# Reading the Interface of a Peptide Deformylase Minibinder

The binder covers a patch of its target made of several separate pieces: the flexible start of the chain, one face of a helix with the loop after it, and a strand that runs into another loop beside a second helix. The target is peptide deformylase from Chrysiogenaceae, an enzyme that removes the formyl group from the first methionine of newly made bacterial proteins. The binder is a 65-residue minibinder with three helices and a loop at its tail.

All structures here are modelled, and every verdict on binding is a prediction resting on a computed score of the modelled interface, not a measurement.

Target sequence: MIHPILTYPDPLLKKISQPVTQFDSALQQLVSDMFDTMYNANGVGLAAPQIGILRRICVLDPASGKEEEAQPLVLINPQILSGEGLTTFEEGCLSVPGYYGEIKRYERIQVQFNDLQGQEQTAILDGFTAIIAQHEMDHLNGKLFIEHLGSSERDLIRRKIRKAMKEGSYQ

Starting binder: MWDSLSEEDKAFVREQERIYKEKGLMEQLERLESETDPNDPASMRYYLLLLRQNDAPLKSGKPQM

Predicted starting complex, target first:
């Protein structure tokens, strides 16, 4: 099922998501809905708080929107164990539609997480997949990508959004 | 109900259908339509909401997270 995506300044986007403790059919349905929602929006990642669900769940597919084989990945209760390298990527967010910024991320991360069956996994993610994972994990801690920008650039984006909302043009 | 939408909303839906076709994304649009009951005004408003949310990502051509 496709869900509406919450957009800044919705206060739910600032909240801390809680761990998943039950790995049941409801979780499988939620993850399925998150993938449906992400793919319908041509997204490469989605975190559960973006659909109003405060659970520590991320879905990603770096091949989304491309003529390439799908590479779906589910990260439940993810934790970065280590990161190395720095890269800059121009990030956009489904919850901040129409706005972009150059964000520094680890180029490569070691992530510990649960799969859909609740089994603990450890993986090395690099490149674009590592960037997406870090972006989605920020959502679980109530952080939008604009919070990585310098204060003047972040404040400018916030003012532009407030103006767009008053004018009925914010998507 | 299609008829429950304003003329502005109808024009938006027609333009979105044109854009989805031009970008080769008709499967995504058809999936969204499959969850919509055209005879239920609340279902049609939900469809319109989802189309509006997809508008900026659809037009940007940049990866969205």
């Amino acid at each position: 099922m496709i869900h509406p995506i919450l957009t800044y300044p919705d206060p739910l986007l600032k909240k801390i998501s809680q761990p998943v403790t039950q790995f049941d059919s409801a979780l499988q349905q939620l993850v399925s809905d998150m993938f449906d929602t992400m793919y319908n929006a041509n997204g490469v990642g989605l975190a559960a708080p973006q659909i109003g669900i405060l659970r520590r769940i991320c879905v990603l597919d770096p091949a989304s929107g491309k003529e390439e084989e799908a590479q779906p990945l589910v990260l439940i209760n993810p934790q970065i164990l280590s990161g190395e390298g720095l890269t800059t990527f121009e990030e956009g967010c489904l919850s901040v539609p129409g706005y972009y910024g150059e964000i520094k991320r680890y180029e490569r991360i070691q992530v510990q997480f649960n799969d859909l069956q609740g089994q603990e996994q450890t993986a090395i993610l690099d490149g674009f997949t590592a960037i997406i994972a870090q972006h989605e994990m920020d959502h679980l801690n109530g952080k939008l990508f604009i919070e990585h920008l310098g204060s003047s650039e972040r404040d400018l984006i916030r003012r532009k959004i407030r103006k767009a909302m008053k004018e009925g043009s914010y998507q | 109900m299609w008829d429950s939408l304003s003329e502005e909303d109808k024009a938006f839906v027609r333009e979105q259908e044109r854009i989805y076709k031009e970008k080769g994304l008709m499967e995504q649009l058809e999936r969204l339509e499959s969850e919509t009951d055209p005879n239920d005004p609340a279902s049609m408003r939900y469809y319109l909401l989802l189309l509006r949310q997809n508008d900026a990502p659809l037009k940007s051509g940049k990866p969205q997270m």

In the starting model, the binder's helix 2 lies near the target's I2, D36 and N40. Its helix 3 runs along the target's opening segment, I2 to I5. The binder's tail, K62 to M65, reaches the target's V44, its strand residues F89 to E91, and H135. Each edit below is tried on the best design so far.

## Helices 2 and 3 at the target's opening segment

What happens when a helix 3 leucine is trimmed by L50->V?

Result: The predicted effect is positive, and this mutant becomes the best design so far. L50 packs on the target's I2 and P4, while V50 sits only near N40. Elsewhere, binder residues R52 and Q53 gain packing on the target's Q171, but L49 loses P4 and P57 loses L94. The smaller side chain may let helix 3 settle differently, though such mixed changes don't fully explain the gain.

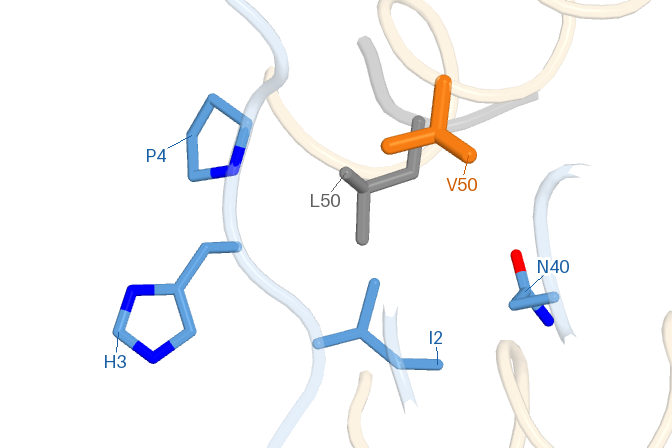
Close-up of L50->V, with the old side chain in gray, the new one in orange, and the target's I2, H3, P4 and N40 in blue. Only one of the repeated predictions is pictured each time, with dashes for its possible hydrogen bonds; the text counts only contacts that most of the models share.

Can helix 2 carry a much larger aromatic residue, through L32->W?

Result: The calculation disfavors it, and the best design stays as it was. L32 packs on the target's I2. The model doesn't place the tryptophan mutant reliably, so its new contacts can't be read. One plausible reason is size: tryptophan is far bulkier than leucine.

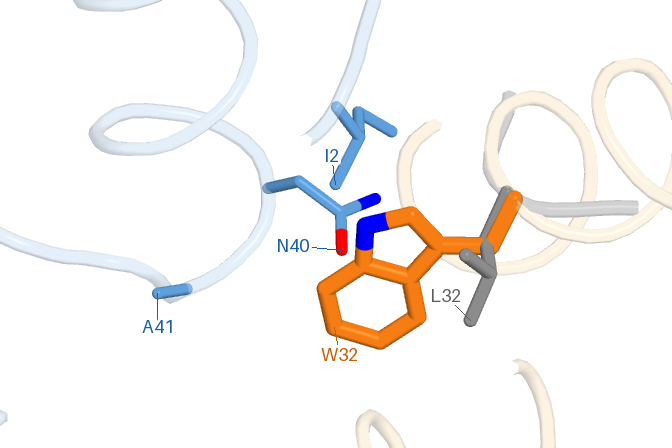
Close-up of L32->W, laid onto the earlier design's pose, near the target's I2, N40 and A41.

What if both helices change together, with L32->I + Y46->E + R52->I?

Result: This triple mutant is a poorer predicted binder and isn't carried forward. Before the edits, L32 packs on the target's I2, Y46 packs on I2, H3 and P4 and its side chain hydrogen-bonds to the backbone of I2 and H3, and R52 packs on Q171. None of these contacts can be traced in the mutant, whose pose is uncertain. Replacing Y46 removes an aromatic ring that makes several contacts, which may contribute, but the three edits can't be separated.

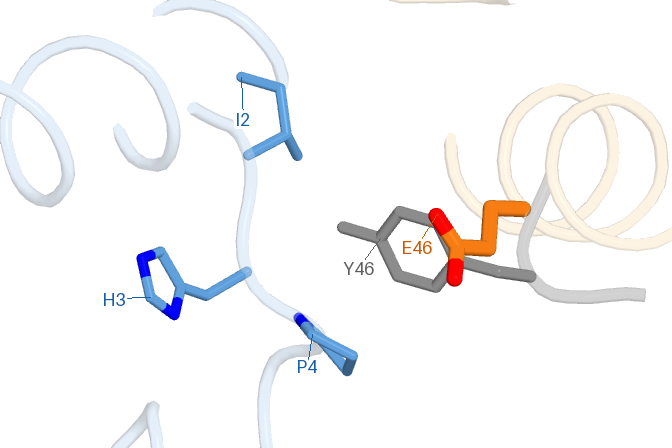
Close-up of Y46->E from the triple mutant, near the target's I2, H3 and P4.

## Further along helix 3

Does a greasy side chain suit the position tested by N54->I?

Result: Predicted affinity decreases, so the earlier design is kept. N54 is only marginally close to the target's N40 and A41 in this model, and the isoleucine mutant has no dependable pose. Isoleucine's side chain can't hydrogen-bond, which may be a poor match for polar N40.

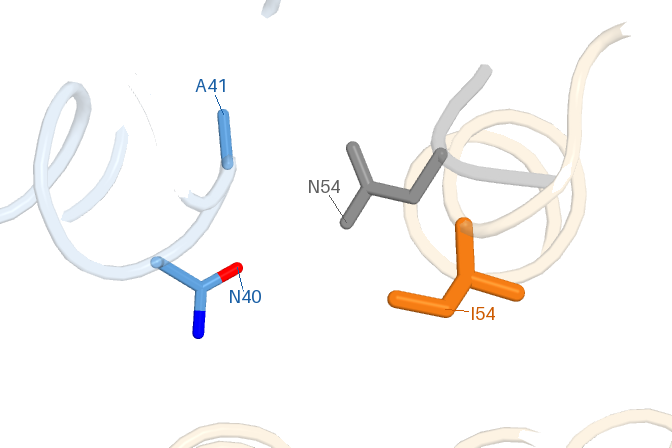
Close-up of N54->I, laid onto the earlier design's pose, near the target's N40 and A41.

What does a longer, positively charged side chain do next door, in Q53->R?

Result: The calculation favors the edit, and it is carried forward. Q53 hydrogen-bonds through its side chain to the backbone of the target's I5 and packs on Q171. R53 keeps both contacts and adds a hydrogen bond to the backbone of Q171. Arginine's greater length and hydrogen-bonding capacity probably help it serve both places. Nearby, L49 also gains packing on Q171, while S60 loses its hydrogen bond to Y100.

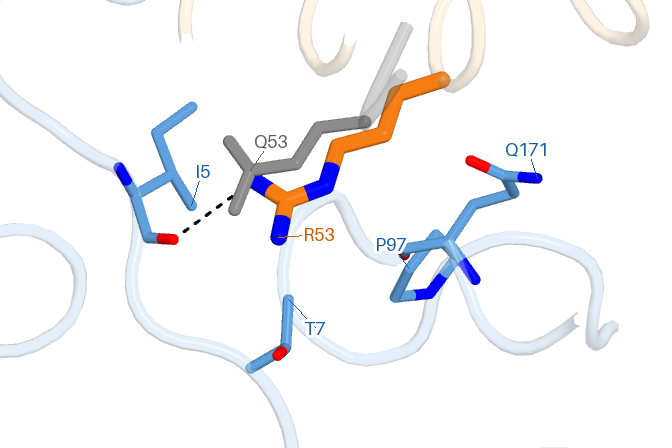
Close-up of Q53->R, near the target's I5, T7, P97 and Q171.

## Helix 2 beside D36

Is a charged partner needed next to the target's acidic D36, or will a neutral one do, as in R31->Q?

Result: This mutant is a better predicted binder and becomes the best design so far. R31 forms a salt bridge with D36. Q31 gives that up for a hydrogen bond to D36 and also packs on the target's I2. The added packing may make up for the lost charge pairing. Binder residue L58 gains contact with the target's N42, while Q28 loses its hydrogen bond there.

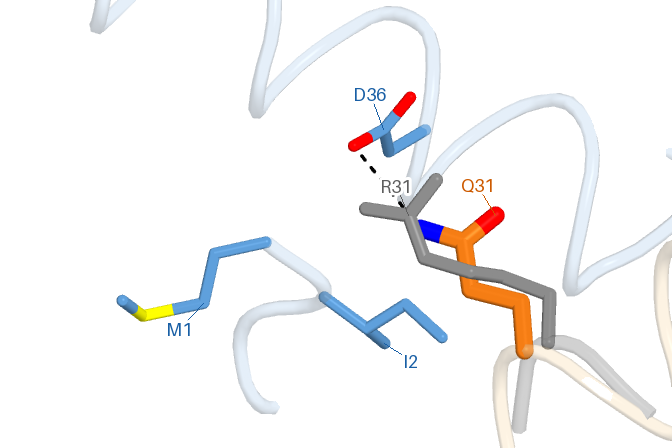
Close-up of R31->Q, near the target's M1, I2 and D36.

## Helix 3 and the tail

How does the design respond to changes in three separate regions, K23->P + N54->Q + Q64->R?

Result: The predicted effect is strongly negative, and the best design is unchanged. K23, in helix 1, has no steady contact with the target. N54 hydrogen-bonds through its backbone to N40 and packs on A41. Q64, in the tail, pairs backbone to backbone with V44 and touches L94 and Y100. The mutant's pose is too uncertain to show what replaces them. Proline often disrupts helices, so K23->P could matter without touching the target, but no single edit can be blamed.

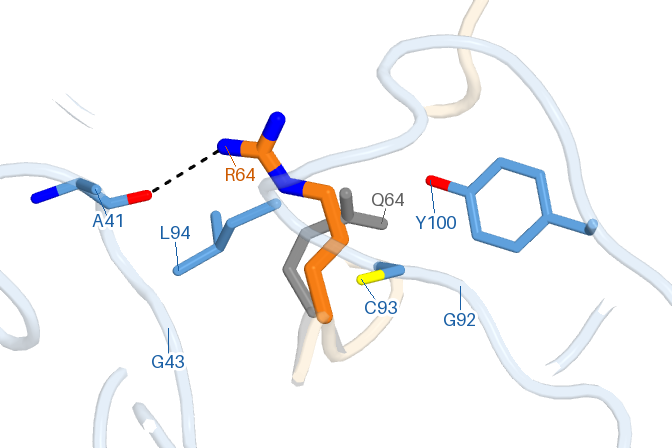
Close-up of Q64->R from the triple mutant, near the target's A41, G43, G92, C93, L94 and Y100.

Could an aromatic ring replace the arginine on helix 3, through R53->Y?

Result: Predicted affinity drops sharply, and R53 stays. That arginine's side chain hydrogen-bonds to the backbone of the target's I5 and Q171 and packs on Q171. The model offers no trustworthy placement for the tyrosine mutant. Tyrosine lacks arginine's charge and has fewer hydrogen-bonding groups, so it may be unable to serve both partners.

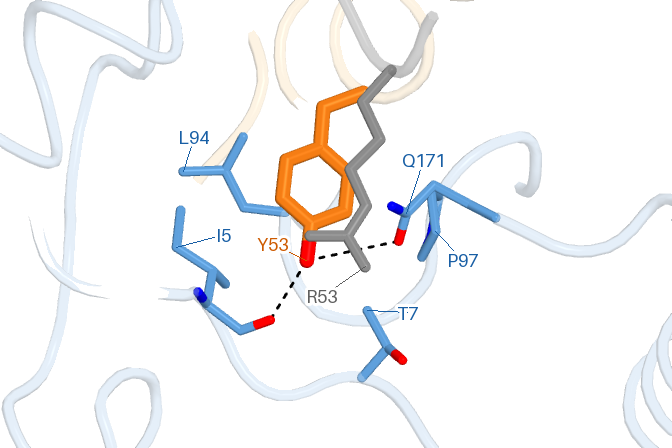
Close-up of R53->Y, near the target's I5, T7, L94, P97 and Q171.

What if helix 2 and the tail change at once, with E35->D + K62->L + M65->L?

Result: The calculation strongly disfavors this mutant, and it is set aside. E35 hydrogen-bonds through its side chain to the backbone of the target's I2. K62 forms a salt bridge with E90 and packs on Y100. M65 packs on F89, E91, I131, I132 and H135, with backbone hydrogen bonds to G92, L94 and H135. The new pose is unclear. Leucine at position 62 can't pair with E90's charge, a likely cost, but the edits' separate shares are unknown.

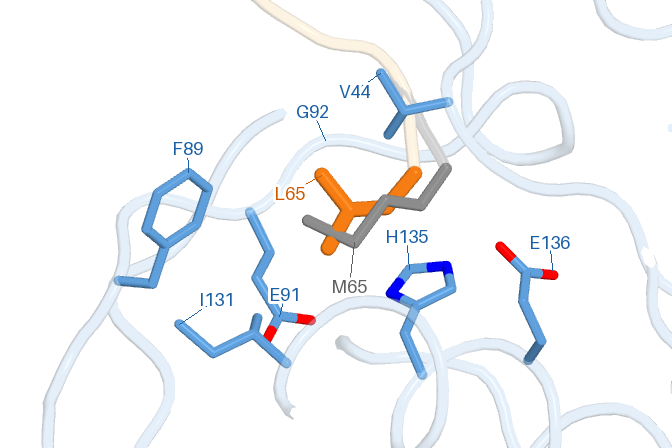
Close-up of M65->L from the triple mutant, near the target's V44, F89, E91, G92, I131, H135 and E136.

Does it matter which positive charge faces E90, as tested by K62->R?

Result: It does in the prediction: the mutant is favored and becomes the best design so far. Both K62 and R62 form a salt bridge with the target's E90 and pack on Y100, so the kind of contact is unchanged. Arginine's broad, flat charged group may suit an acid beside an aromatic ring better. Q28 also gains packing on the target's Y39, while Q64 loses Y100.

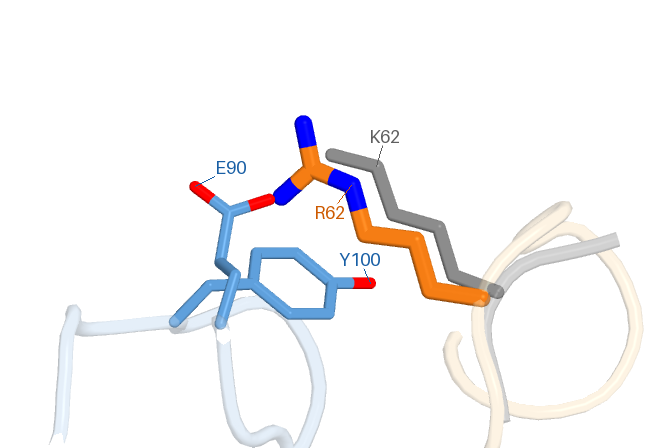
Close-up of K62->R, near the target's E90 and Y100.

Can a small residue on helix 3 take one extra polar group, in A56->S?

Result: This is a far poorer predicted binder, and the alanine is retained. A56 packs on the target's P97, and the serine mutant lacks a convincing pose. Serine is slightly larger and more polar, which may suit P97 less well, but that contact alone doesn't explain so large a loss.

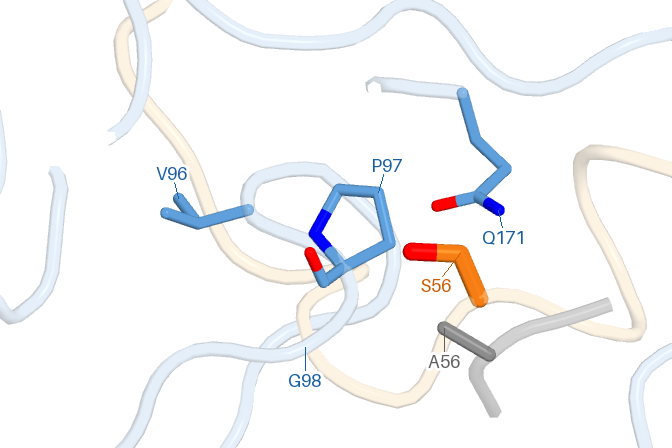
Close-up of A56->S, laid onto the earlier design's pose, near the target's V96, P97, G98 and Q171.

## Helix 2 and its neighbors

With the other changes in place, does D36 now prefer the original arginine, through Q31->R?

Result: Predicted affinity decreases, and Q31 remains in the best design so far. Q31 packs on the target's I2 and D36 and hydrogen-bonds to D36. R31 restores the salt bridge with D36 but loses the contact with I2, and Q28's backbone loses its hydrogen bond to N40. Here, charge pairing seems not to repay the lost contacts.

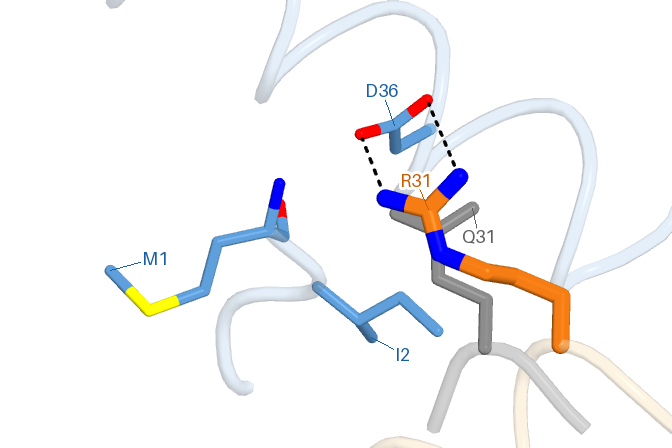
Close-up of Q31->R, near the target's M1, I2 and D36.

What if that same arginine arrives with two companions, in L29->F + Q31->R + Y46->R?

Result: The predicted effect is positive, and all three edits are carried forward. R31 again trades its contact with I2 for a salt bridge with D36. F29, like L29, sits only near the target's N40. R46 keeps Y46's packing on P4 but loses H3 and the hydrogen bond to the backbone of I2, while R52 gains packing on Q171. Since Q31->R alone is disfavored, the gain depends on L29->F, Y46->R or the combination. The contacts don't show which.

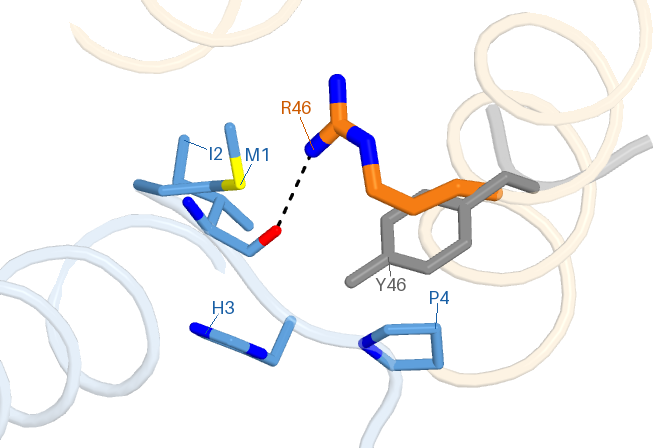
Close-up of Y46->R from the triple mutant, near the target's M1, I2, H3 and P4.

E35 also sits close to D36, acid beside acid. Does reversing its charge with E35->K help?

Result: The mutant is disfavored by a wide margin, and E35 is kept. E35 packs on the target's M1, and its side chain hydrogen-bonds to the backbone of I2. K35 loses both and ends up only near D36. Relieving the like charges apparently doesn't make up for those losses. Y20 also loses N40, and R53 loses Q171.

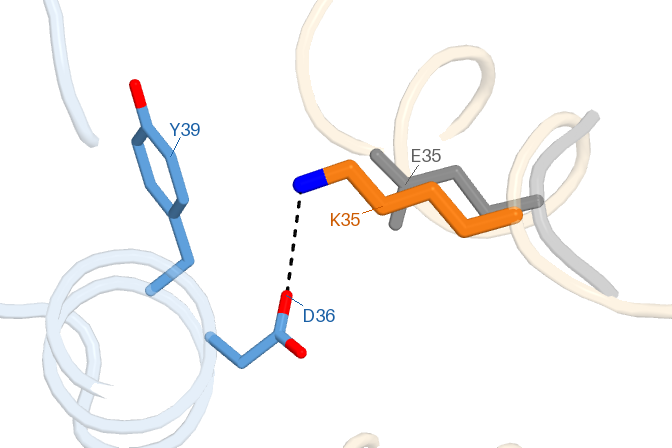
Close-up of E35->K, with the old binder laid onto the new pose, near the target's D36 and Y39.

Does position 29, at the edge of the interface, tolerate an acid in F29->E?

Result: Predicted affinity falls steeply, and F29 stays. Both side chains lie only near the target's N40, so direct contact doesn't explain the result. The swap replaces a greasy aromatic with a negative charge, which may unsettle the binder itself. Elsewhere, Y20 loses N40, and both R52 and R53 lose Q171.

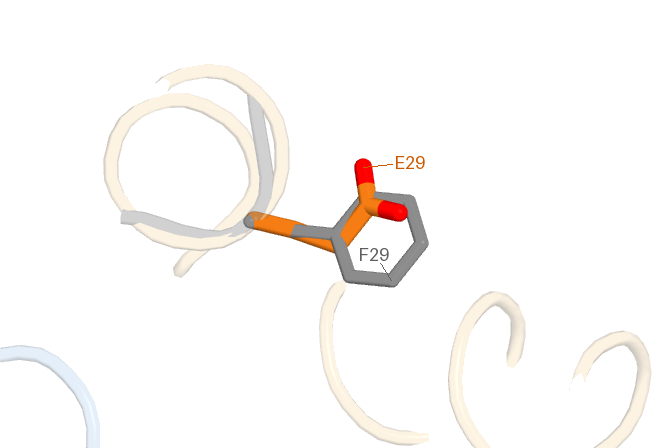
Close-up of F29->E, where no target residue is close enough to be drawn.

Would arginine, a longer positive residue, do better at position 35, in E35->R?

Result: No, the prediction is again far worse, and the best design so far stands. E35's packing on the target's M1 and its hydrogen bond to the backbone of I2 can't be recovered from the mutant's unreliable pose. As with lysine, a positive charge near D36 seems a poor substitute for them.

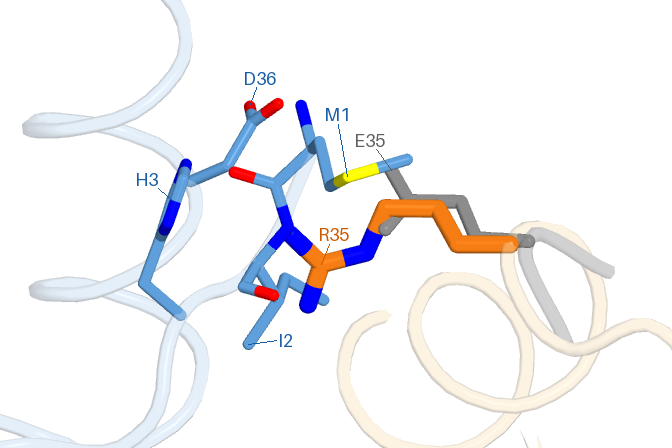
Close-up of E35->R, laid onto the earlier design's pose, near the target's M1, I2, H3 and D36.

## What this target wants from a binder

The overall best is the triple mutant with F29, R31 and R46, which also carries V50, R53 and R62. It is a far better predicted binder than the starting design.

Final binder: MWDSLSEEDKAFVREQERIYKEKGLMEQFERLESETDPNDPASMRRYLLVLRRNDAPLKSGRPQM

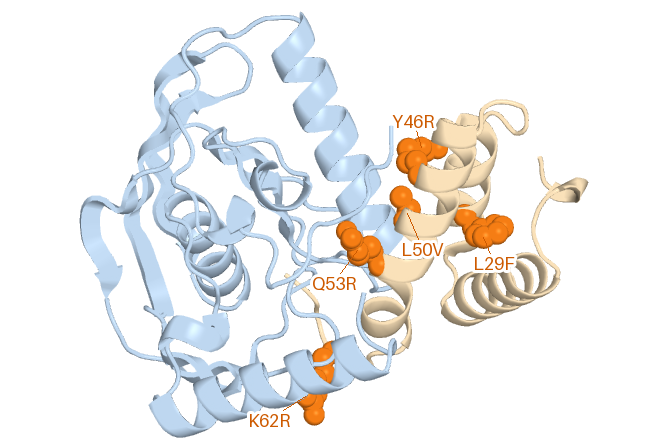
The whole final complex, with the target in pale blue, the binder in pale orange, and the side chains that differ from the start as orange spheres.

Against the target's opening segment, the predictions favor E35, whose side chain reaches the backbone of I2; both positive replacements are strongly disfavored. Beside it, L32 suits I2 better than tryptophan does. On helix 3, valine is favored over leucine at position 50, and V50 packs on I2 and P4 in the final model. Position 53 wants a long side chain that can hydrogen-bond, with arginine preferred to both glutamine and tyrosine. Position 54 favors asparagine over isoleucine, and position 56 favors small, nonpolar alanine over serine.

At the tail, position 62 calls for a positive charge facing E90, preferably arginine. M65 makes many contacts, but its importance is untested on its own. Position 31 depends on its surroundings: glutamine is favored in two backgrounds, yet arginine belongs to the final combination. The benefits of F29 and R46 likewise remain tied to that combination, though an acid at position 29 looks costly.

The predictions therefore favor matching charge at E90, keeping the hydrogen bonds to the backbone of I2, I5 and Q171, and avoiding bulk at position 32. They also warn that removing a like-charge clash, as at E35, can cost more than it gains.